# A minibinder against a bacterial phage tail assembly protein

Target sequence: MSVSIKKQNDDVFEVTVADSITTIHEVTVTNQRLSDLTDNNVTKIQLLEFSFRFLLQREPNTSILSSFDINVISKYFSNYKDEVRRWCDEG

Starting binder sequence: NSISEKQKKEIKDLIEEVAAKALAKGKEEYAKRTLGMKDYLVEYAKNEKEYEEVINIYRRRLAAL

Backbone model:
Amino acid sequence: MSVSIKKQNDDVFEVTVADSITTIHEVTVTNQRLSDLTDNNVTKIQLLEFSFRFLLQREPNTSILSSFDINVISKYFSNYKDEVRRWCDEG
Amino acid sequence: NSISEKQKKEIKDLIEEVAAKALAKGKEEYAKRTLGMKDYLVEYAKNEKEYEEVINIYRRRLAAL
């Protein structure tokens, strides 16, 4: 399994998860989302790498929505924001 | 608008069915997470492609329980 990320524009990223079934996800990460989640201590790409690690530990890539704003992860997994902050503090 | 009221009801009903089956198997946190997404997913599915995506995800989840 591999995860690759391609910037589409400042806010939108294409995340490809290559597994037995390859899925592609369009994820929106605004500057406001990055600031709220990380206090700007990491890049949007670093946040996305962490976020897909988080998601893929908990569900298969075929259960991840094909398009979403990054804040949707916290709607489904209530501990996501706390885990992001812990990850940022360890760095 | 993009999907029918019948289709919106089908999404809601399927999500509730998944949550009910999860509860019957003792998976309370999974059921709460599932129900918490109901309103968001009805709004997410604005066209036939997104409707089918949501239905397919939740049918797969139901079958896996």

The 65-residue binder lays its second and third helices across a site on the phage tail assembly protein. There the target offers a polar edge (Glu59, Thr62, Ser63, Ser66) beside a largely hydrophobic surface (Leu65, Val72, Tyr76, Phe77 and the stem of Lys75).

Every structure and change in binding described here is computed, not measured. Mutations are always in the binder, and each variant is compared with the parent sequence, the best design so far.

## Helices 2 and 3 across the site

Binder Tyr40 rests on target Val72 and Lys75, while binder Glu53, Ile57 and Arg60 meet target Ser66, Ser63 and Thr62, respectively. Would dropping Y40E/E53N/I57V/R60I from a panel mean missing a better binder?

No, predicted binding falls sharply, and no reliable bound arrangement emerges. Losing the aromatic ring may contribute, but the four mutations cannot be separated.

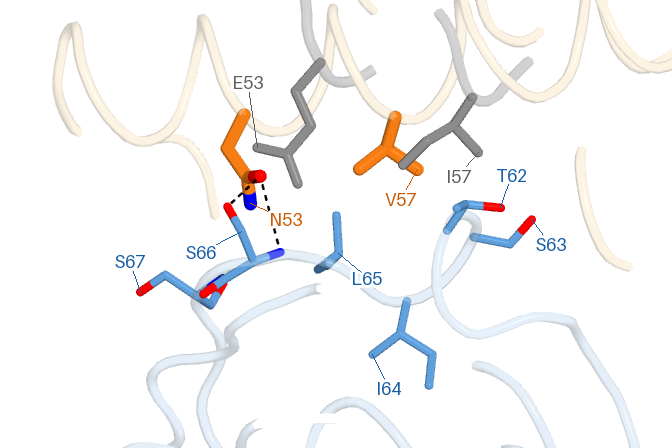
E53N and I57V near target Ser63, Leu65 and Ser66, with old side chains gray, new ones orange and target residues blue. The close-ups each come from a single predicted structure, whose polar contacts are dashed; the discussion ignores those that don't recur across predictions.

Binder Leu41 and Tyr44 cover target Leu65, and binder Tyr44 and Glu53 hydrogen-bond to target Ser66. Binder Arg61 forms a salt bridge with target Glu59 and hydrogen bonds to target Tyr76 and the Ser63 backbone. Is L41F/Y44M/E53Y/R61E likely to hurt?

Yes, badly, in a prediction that cannot place the binder with confidence. Putting a carboxylate beside target Glu59 plausibly turns attraction into repulsion.

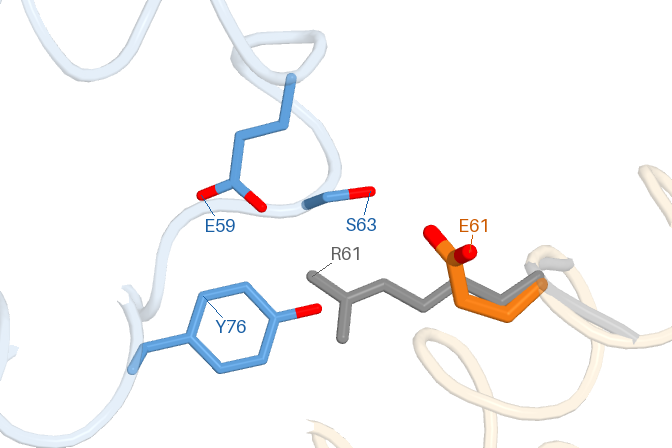
R61E overlaid on the parent pose, near target Glu59, Ser63 and Tyr76.

Binder Arg33 lies against target Tyr76 and Phe77, and binder Ile57 against target Ser63. If the parent sequence acquires R33F/I57H, which way does binding move?

Steeply downward, the prediction says, with no dependable docking. Phenylalanine might seem suited to aromatic neighbors, but it lacks arginine's charge and flexibility.

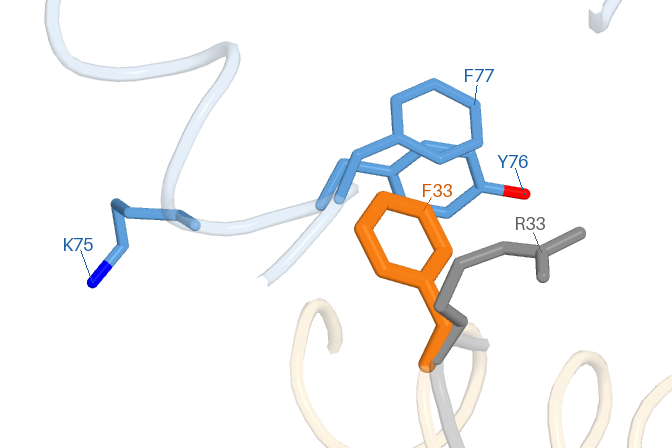
R33F overlaid on the parent pose, near target Tyr76 and Phe77.

R33E/M37R replaces binder Arg33, on the target's aromatic pair, and binder Met37, on target Lys75 and Tyr76. Would you agree that this variant binds better?

Disagree; it is predicted to bind far worse. The binder shifts, and its Glu33 keeps only target Phe77. Binder Arg37 pairs with target Glu59 and touches Tyr76, while binder Arg61 trades its hydrogen bond to target Tyr76 for one to Ser63. The new salt bridge apparently cannot repay the disturbed packing.

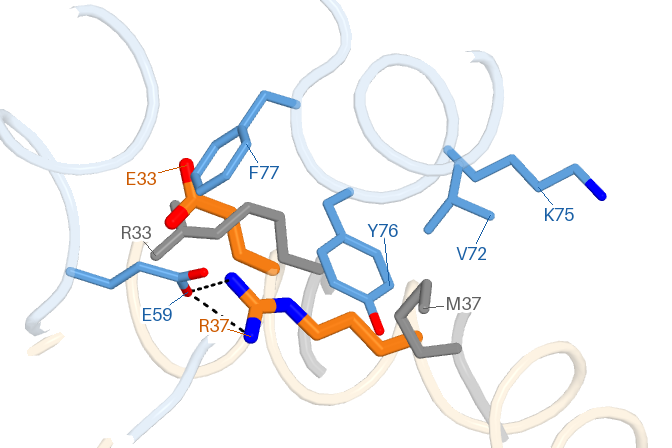
M37R and R33E near target Glu59, Lys75, Tyr76 and Phe77.

## Around target Leu65 and Glu59

Binder Leu41, Ile57, Arg60 and Arg61 meet target Leu65, Ser63, Thr62 and Glu59, respectively. Is L41W/I57Y/R60N/R61H a gain-of-affinity combination?

No, predicted affinity drops greatly, and the binder's placement is uncertain. Bulky rings may crowd the interface just as two positive charges are lost.

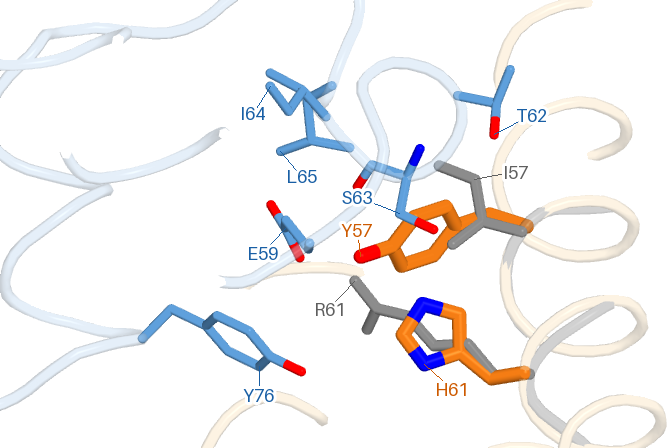
I57Y and R61H overlaid on the parent pose, near target Glu59, Ser63 and Tyr76.

Binder Tyr44 and Glu53 hold target Ser66, while binder Ile57 and Arg61 meet target Ser63. What does Y44I/E53S/I57R/R61V do to affinity?

It lowers computed affinity severely, leaving no trustworthy contacts to inspect. Shortening three hydrogen-bonding side chains probably strips away much of the polar network.

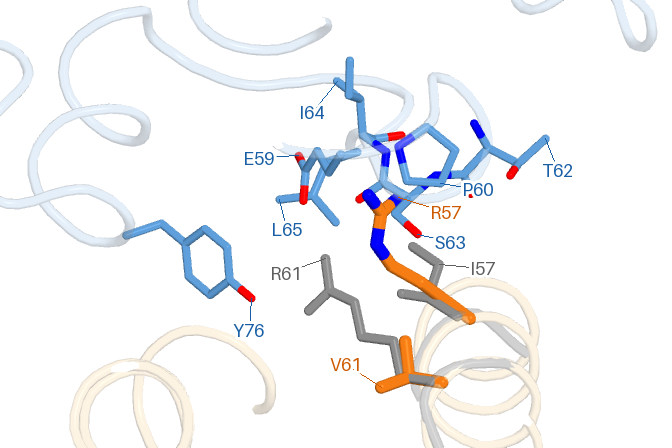
I57R and R61V overlaid on the parent pose, near target Glu59, Ser63 and Tyr76.

Binder Arg33, Tyr40, Tyr44 and Arg61 reach target Phe77, Val72, Ser66 and Glu59, respectively. Would skipping R33Q/Y40F/Y44L/R61T mean overlooking an improvement?

No, modelled binding is far weaker, without a convincing complex. Leucine has no hydroxyl to offer target Ser66, and threonine cannot form a salt bridge; either could matter.

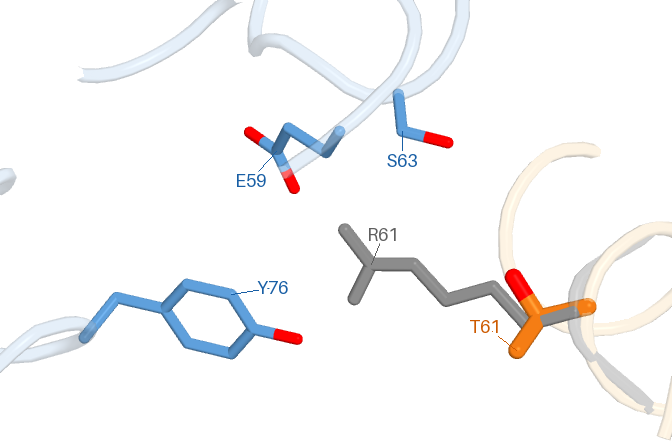
R61T overlaid on the parent pose, near target Glu59, Ser63 and Tyr76.

Binder Thr34 only grazes target Tyr76, while binder Leu41, Glu53 and Arg60 contact target Leu65, Ser66 and Thr62. Should T34Y/L41V/E53H/R60M be expected to harm the interaction?

Yes, the predicted harm is large, and no clear binding mode remains. Histidine may fail to reproduce glutamate's hydrogen bonds to both the backbone and side chain of target Ser66.

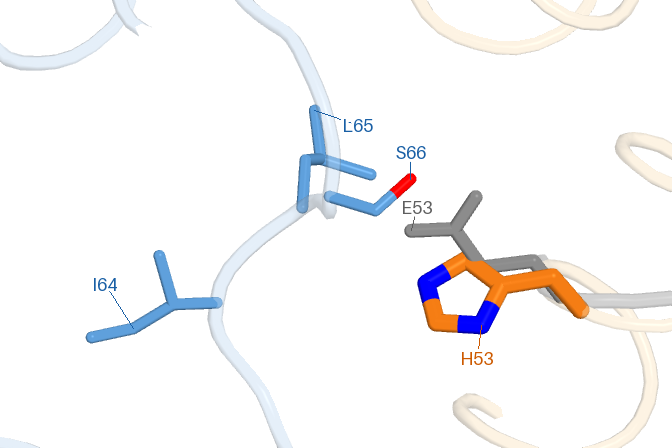
E53H overlaid on the parent pose, near target Leu65 and Ser66.

## The target's hydrophobic surface

Binder Arg33, Tyr40 and Leu41 cover target Phe77, Val72 and Leu65, and binder Arg61 pairs with target Glu59. Where would R33Q/Y40L/L41V/R61V send binding?

Far downward, according to the computation, which finds no secure fit. The smaller side chains probably leave gaps, and the partner for target Glu59 is gone too.

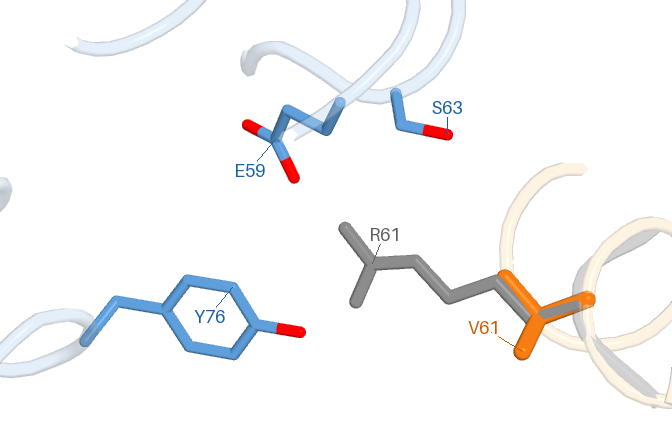
R61V overlaid on the parent pose, near target Glu59, Ser63 and Tyr76.

Binder Tyr40, Tyr44 and Arg61 contact target Lys75, Leu65 and Glu59, whereas binder Tyr58 has no steady partner. Is it fair to call Y40R/Y44F/Y58L/R61I a better binder?

No, it is predicted to be much worse, with its position unresolved. Arginine near target Lys75 may be repelled, and phenylalanine lacks the hydroxyl for target Ser66.

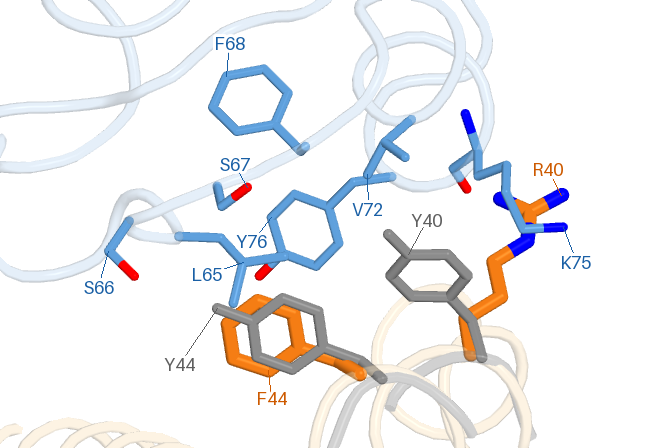
Y44F and Y40R overlaid on the parent pose, near target Leu65, Ser66, Val72 and Lys75.

Binder Met37, Leu41, Glu53 and Ile57 meet target Tyr76, Leu65, Ser66 and Ser63. Does M37I/L41I/E53G/I57L gain affinity?

No, expected affinity plunges, and the modelled contacts are unreliable. Three swaps stay hydrophobic but alter shape, while glycine removes a hydrogen-bonding side chain and may loosen helix 3.

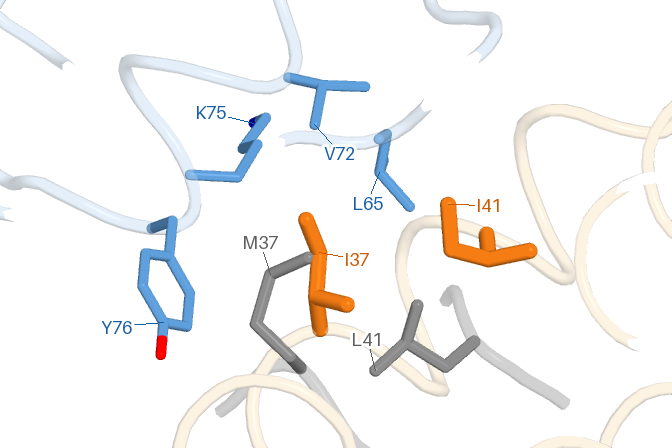
M37I and L41I near target Leu65, Val72, Lys75 and Tyr76.

Binder Arg33 and Tyr40 lean on target Tyr76 and Val72, while binder Glu53 and Ile57 face target Ser66 and Ser63. How does R33H/Y40I/E53L/I57H change affinity?

Predicted affinity is far lower, with no well-defined complex. A nonpolar leucine facing target Ser66 is one plausible mismatch among several.

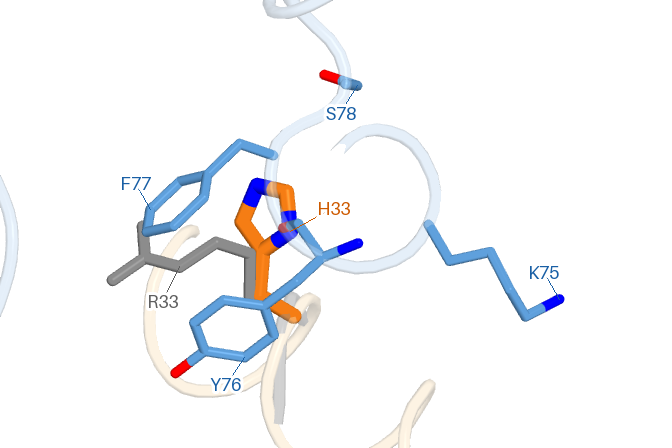
R33H overlaid on the parent pose, near target Tyr76 and Phe77.

Binder Met37 nestles against target Lys75 and Tyr76, and binder Tyr44 spans target Leu65 and Ser66. Would discarding M37Y/Y44F cost us a better binder?

No, computed binding declines steeply, and the docking becomes doubtful. A rigid ring may fit poorly where methionine bends, or the missing hydroxyl may matter; neither mutation is tested alone.

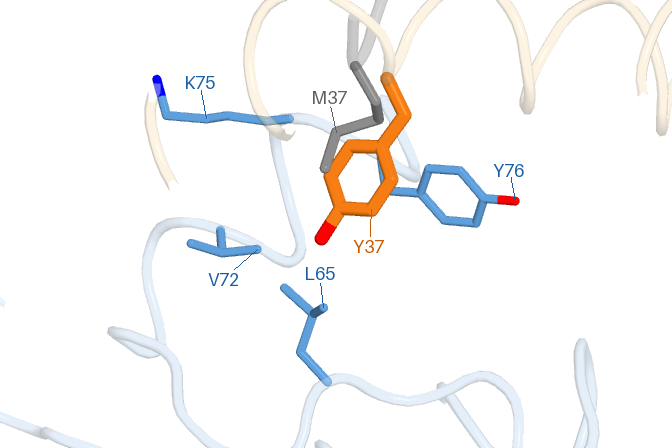
M37Y near target Leu65, Val72, Lys75 and Tyr76.

## Around target Glu59, Ser63 and Tyr76

Binder Ala24, in helix 1, makes no steady target contact, while binder Arg61 links target Glu59, Ser63 and Tyr76. Is A24E/R61K likely to weaken the interaction?

No, it is predicted to help, and both mutations enter the parent sequence. Binder Lys61 keeps the salt bridge to target Glu59 without arginine's hydrogen bonds, and binder Arg33 now pairs with that glutamate too. Binder Glu24 has no steady partner on the target. Retaining the positive charge may distinguish lysine from the earlier replacements at 61, though A24E could contribute indirectly.

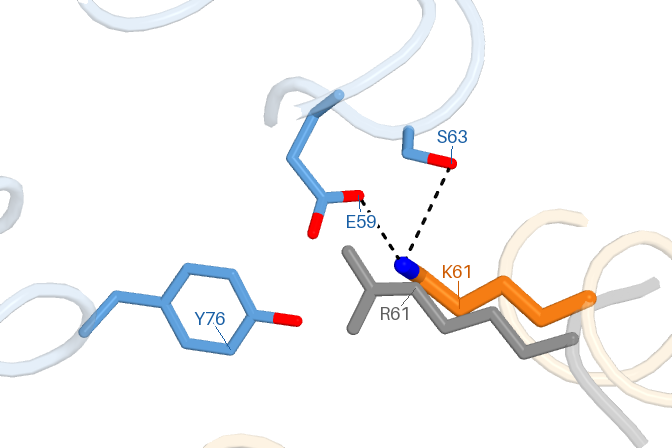
R61K near target Glu59, Ser63 and Tyr76.

Binder Arg33 now contacts target Glu59, Tyr76 and Phe77, while binder Met37, Leu41 and Ile57 rest on target Lys75, Leu65 and Ser63. Which direction does binding take with R33I/M37L/L41W/I57N?

Sharply downward, in a prediction with no credible placement. Isoleucine cannot pair with target Glu59, and tryptophan may be too large beside target Leu65.

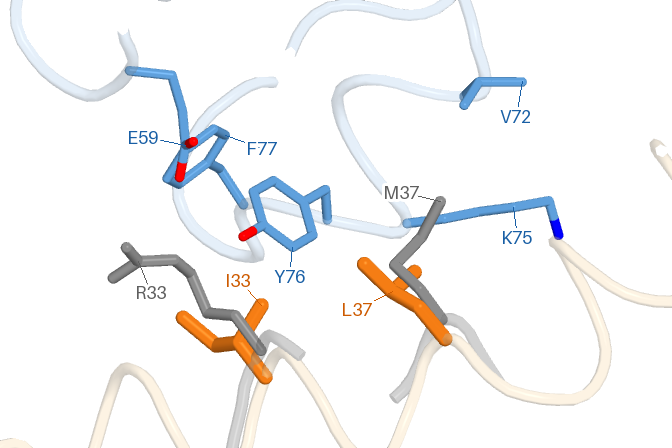
R33I and M37L overlaid on the parent pose, near target Glu59, Tyr76 and Phe77.

Binder Met37 sits on target Lys75 and Tyr76, and binder Ile57 on target Ser63. Someone claims that M37I/I57M beats the parent sequence; do you agree?

Disagree; predicted binding is worse. Binder Ile37 keeps the same partners, and binder Met57 even adds target Leu65. However, binder Arg33 and Lys61 lose their salt bridges to target Glu59, and binder Arg60 leaves target Thr62. Those losses seem to outweigh the extra packing.

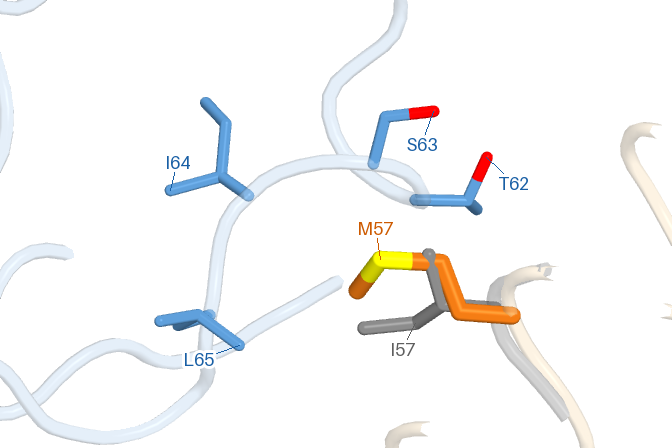
I57M near target Thr62, Ser63 and Leu65.

## The rim around target Ser66

Binder Ser2, in a loop, Lys38, in helix 2, and Glu50 and Ile55, in helix 3, all lack steady target contacts. Does S2P/K38E/E50L/I55M raise affinity?

Yes, predicted affinity improves, and all four mutations join the parent sequence. Binder Leu50 just brushes target Ser66, and the others still make no lasting contact. So light a touch does not clearly explain the gain.

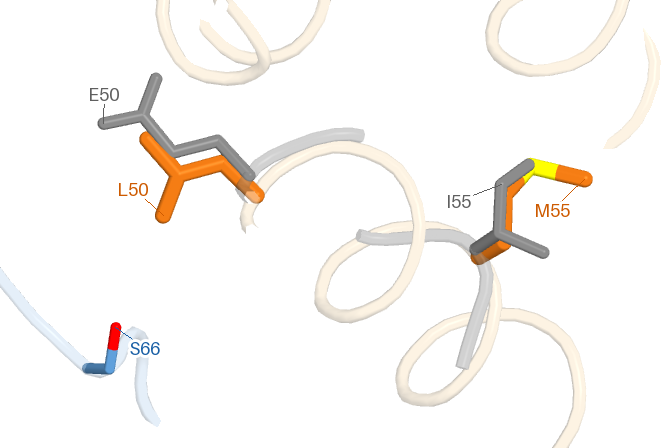
E50L and I55M, shown with target Ser66.

Binder Lys6, in helix 1, has no steady target partner, and binder Leu50 skims target Ser66. What happens to affinity with K6E/L50N?

It is predicted to fall. Neither new residue holds a target contact, and binder Arg60 loses its packing against target Thr62. Leucine may help seat helix 3, although the charge reversal at position 6 could also be responsible.

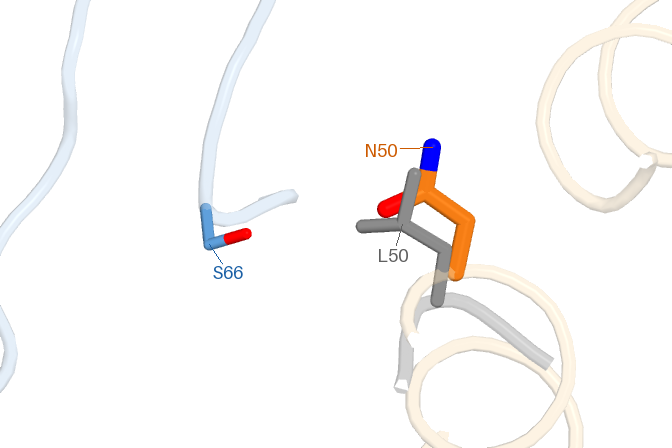
L50N, shown with target Ser66.

Binder Leu41 and Ile57 touch target Leu65 and Ser63, while binder Glu53 grips target Ser66 with binder Leu50 close by. Would leaving out L41K/L50V/E53K/I57V mean passing over a stronger binder?

No, modelled binding is far poorer, and the binder finds no assured position. Lysine probably suits neither site, since it brings charge against target Leu65 and cannot accept hydrogen bonds from target Ser66.

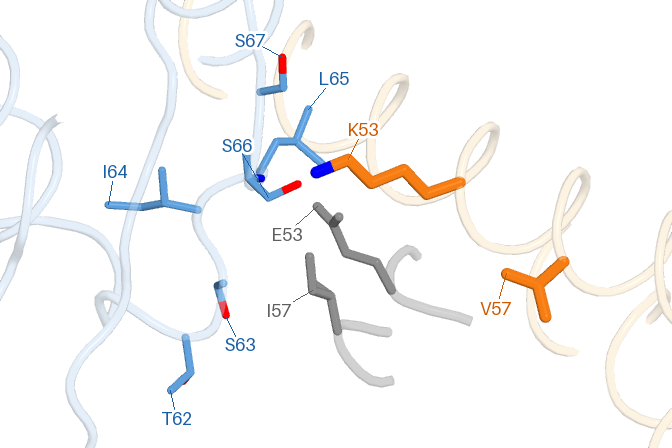
E53K and I57V overlaid on the parent pose, near target Ser63, Leu65 and Ser66.

## The whole interface

The best design carries S2P, A24E, K38E, E50L, I55M and R61K. It is predicted to bind far better than the starting design, with a confidently modelled interface.

Final binder sequence: NPISEKQKKEIKDLIEEVAAKALEKGKEEYAKRTLGMEDYLVEYAKNEKLYEEVMNIYRRKLAAL

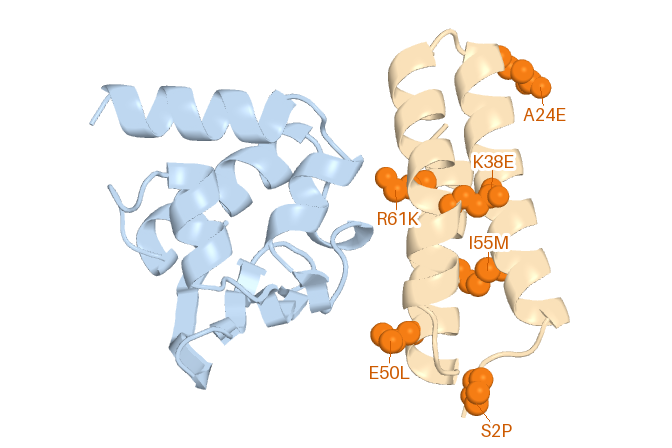
The final complex, with the target pale blue, the binder pale orange and side chains that differ from the start as orange spheres.

On binder helix 2, the predictions favor long, flexible side chains at Arg33 and Met37, against target Tyr76 and its neighbors. They also favor an aromatic binder Tyr40 over target Val72, an aliphatic binder Leu41 on target Leu65, and binder Tyr44, which both covers that leucine and hydrogen-bonds to target Ser66.

On helix 3, they favor a hydrogen-bond acceptor, binder Glu53, for target Ser66, and a compact hydrophobe, binder Ile57, against target Ser63. In the final model, binder Arg60 lies on target Thr62 and hydrogen-bonds to its backbone. The positively charged binder Lys61 pairs with target Glu59 and now also hydrogen-bonds to target Tyr76.

The predictions disfavor replacing several of these residues together, especially in combinations that remove positive charge near target Glu59, sacrifice hydrogen bonds to target Ser66, or put bulk or charge against target Leu65. Because every variant combines mutations, these individual preferences remain inferences. The favored course is to preserve the chemistry of the central contacts and vary the positions around them.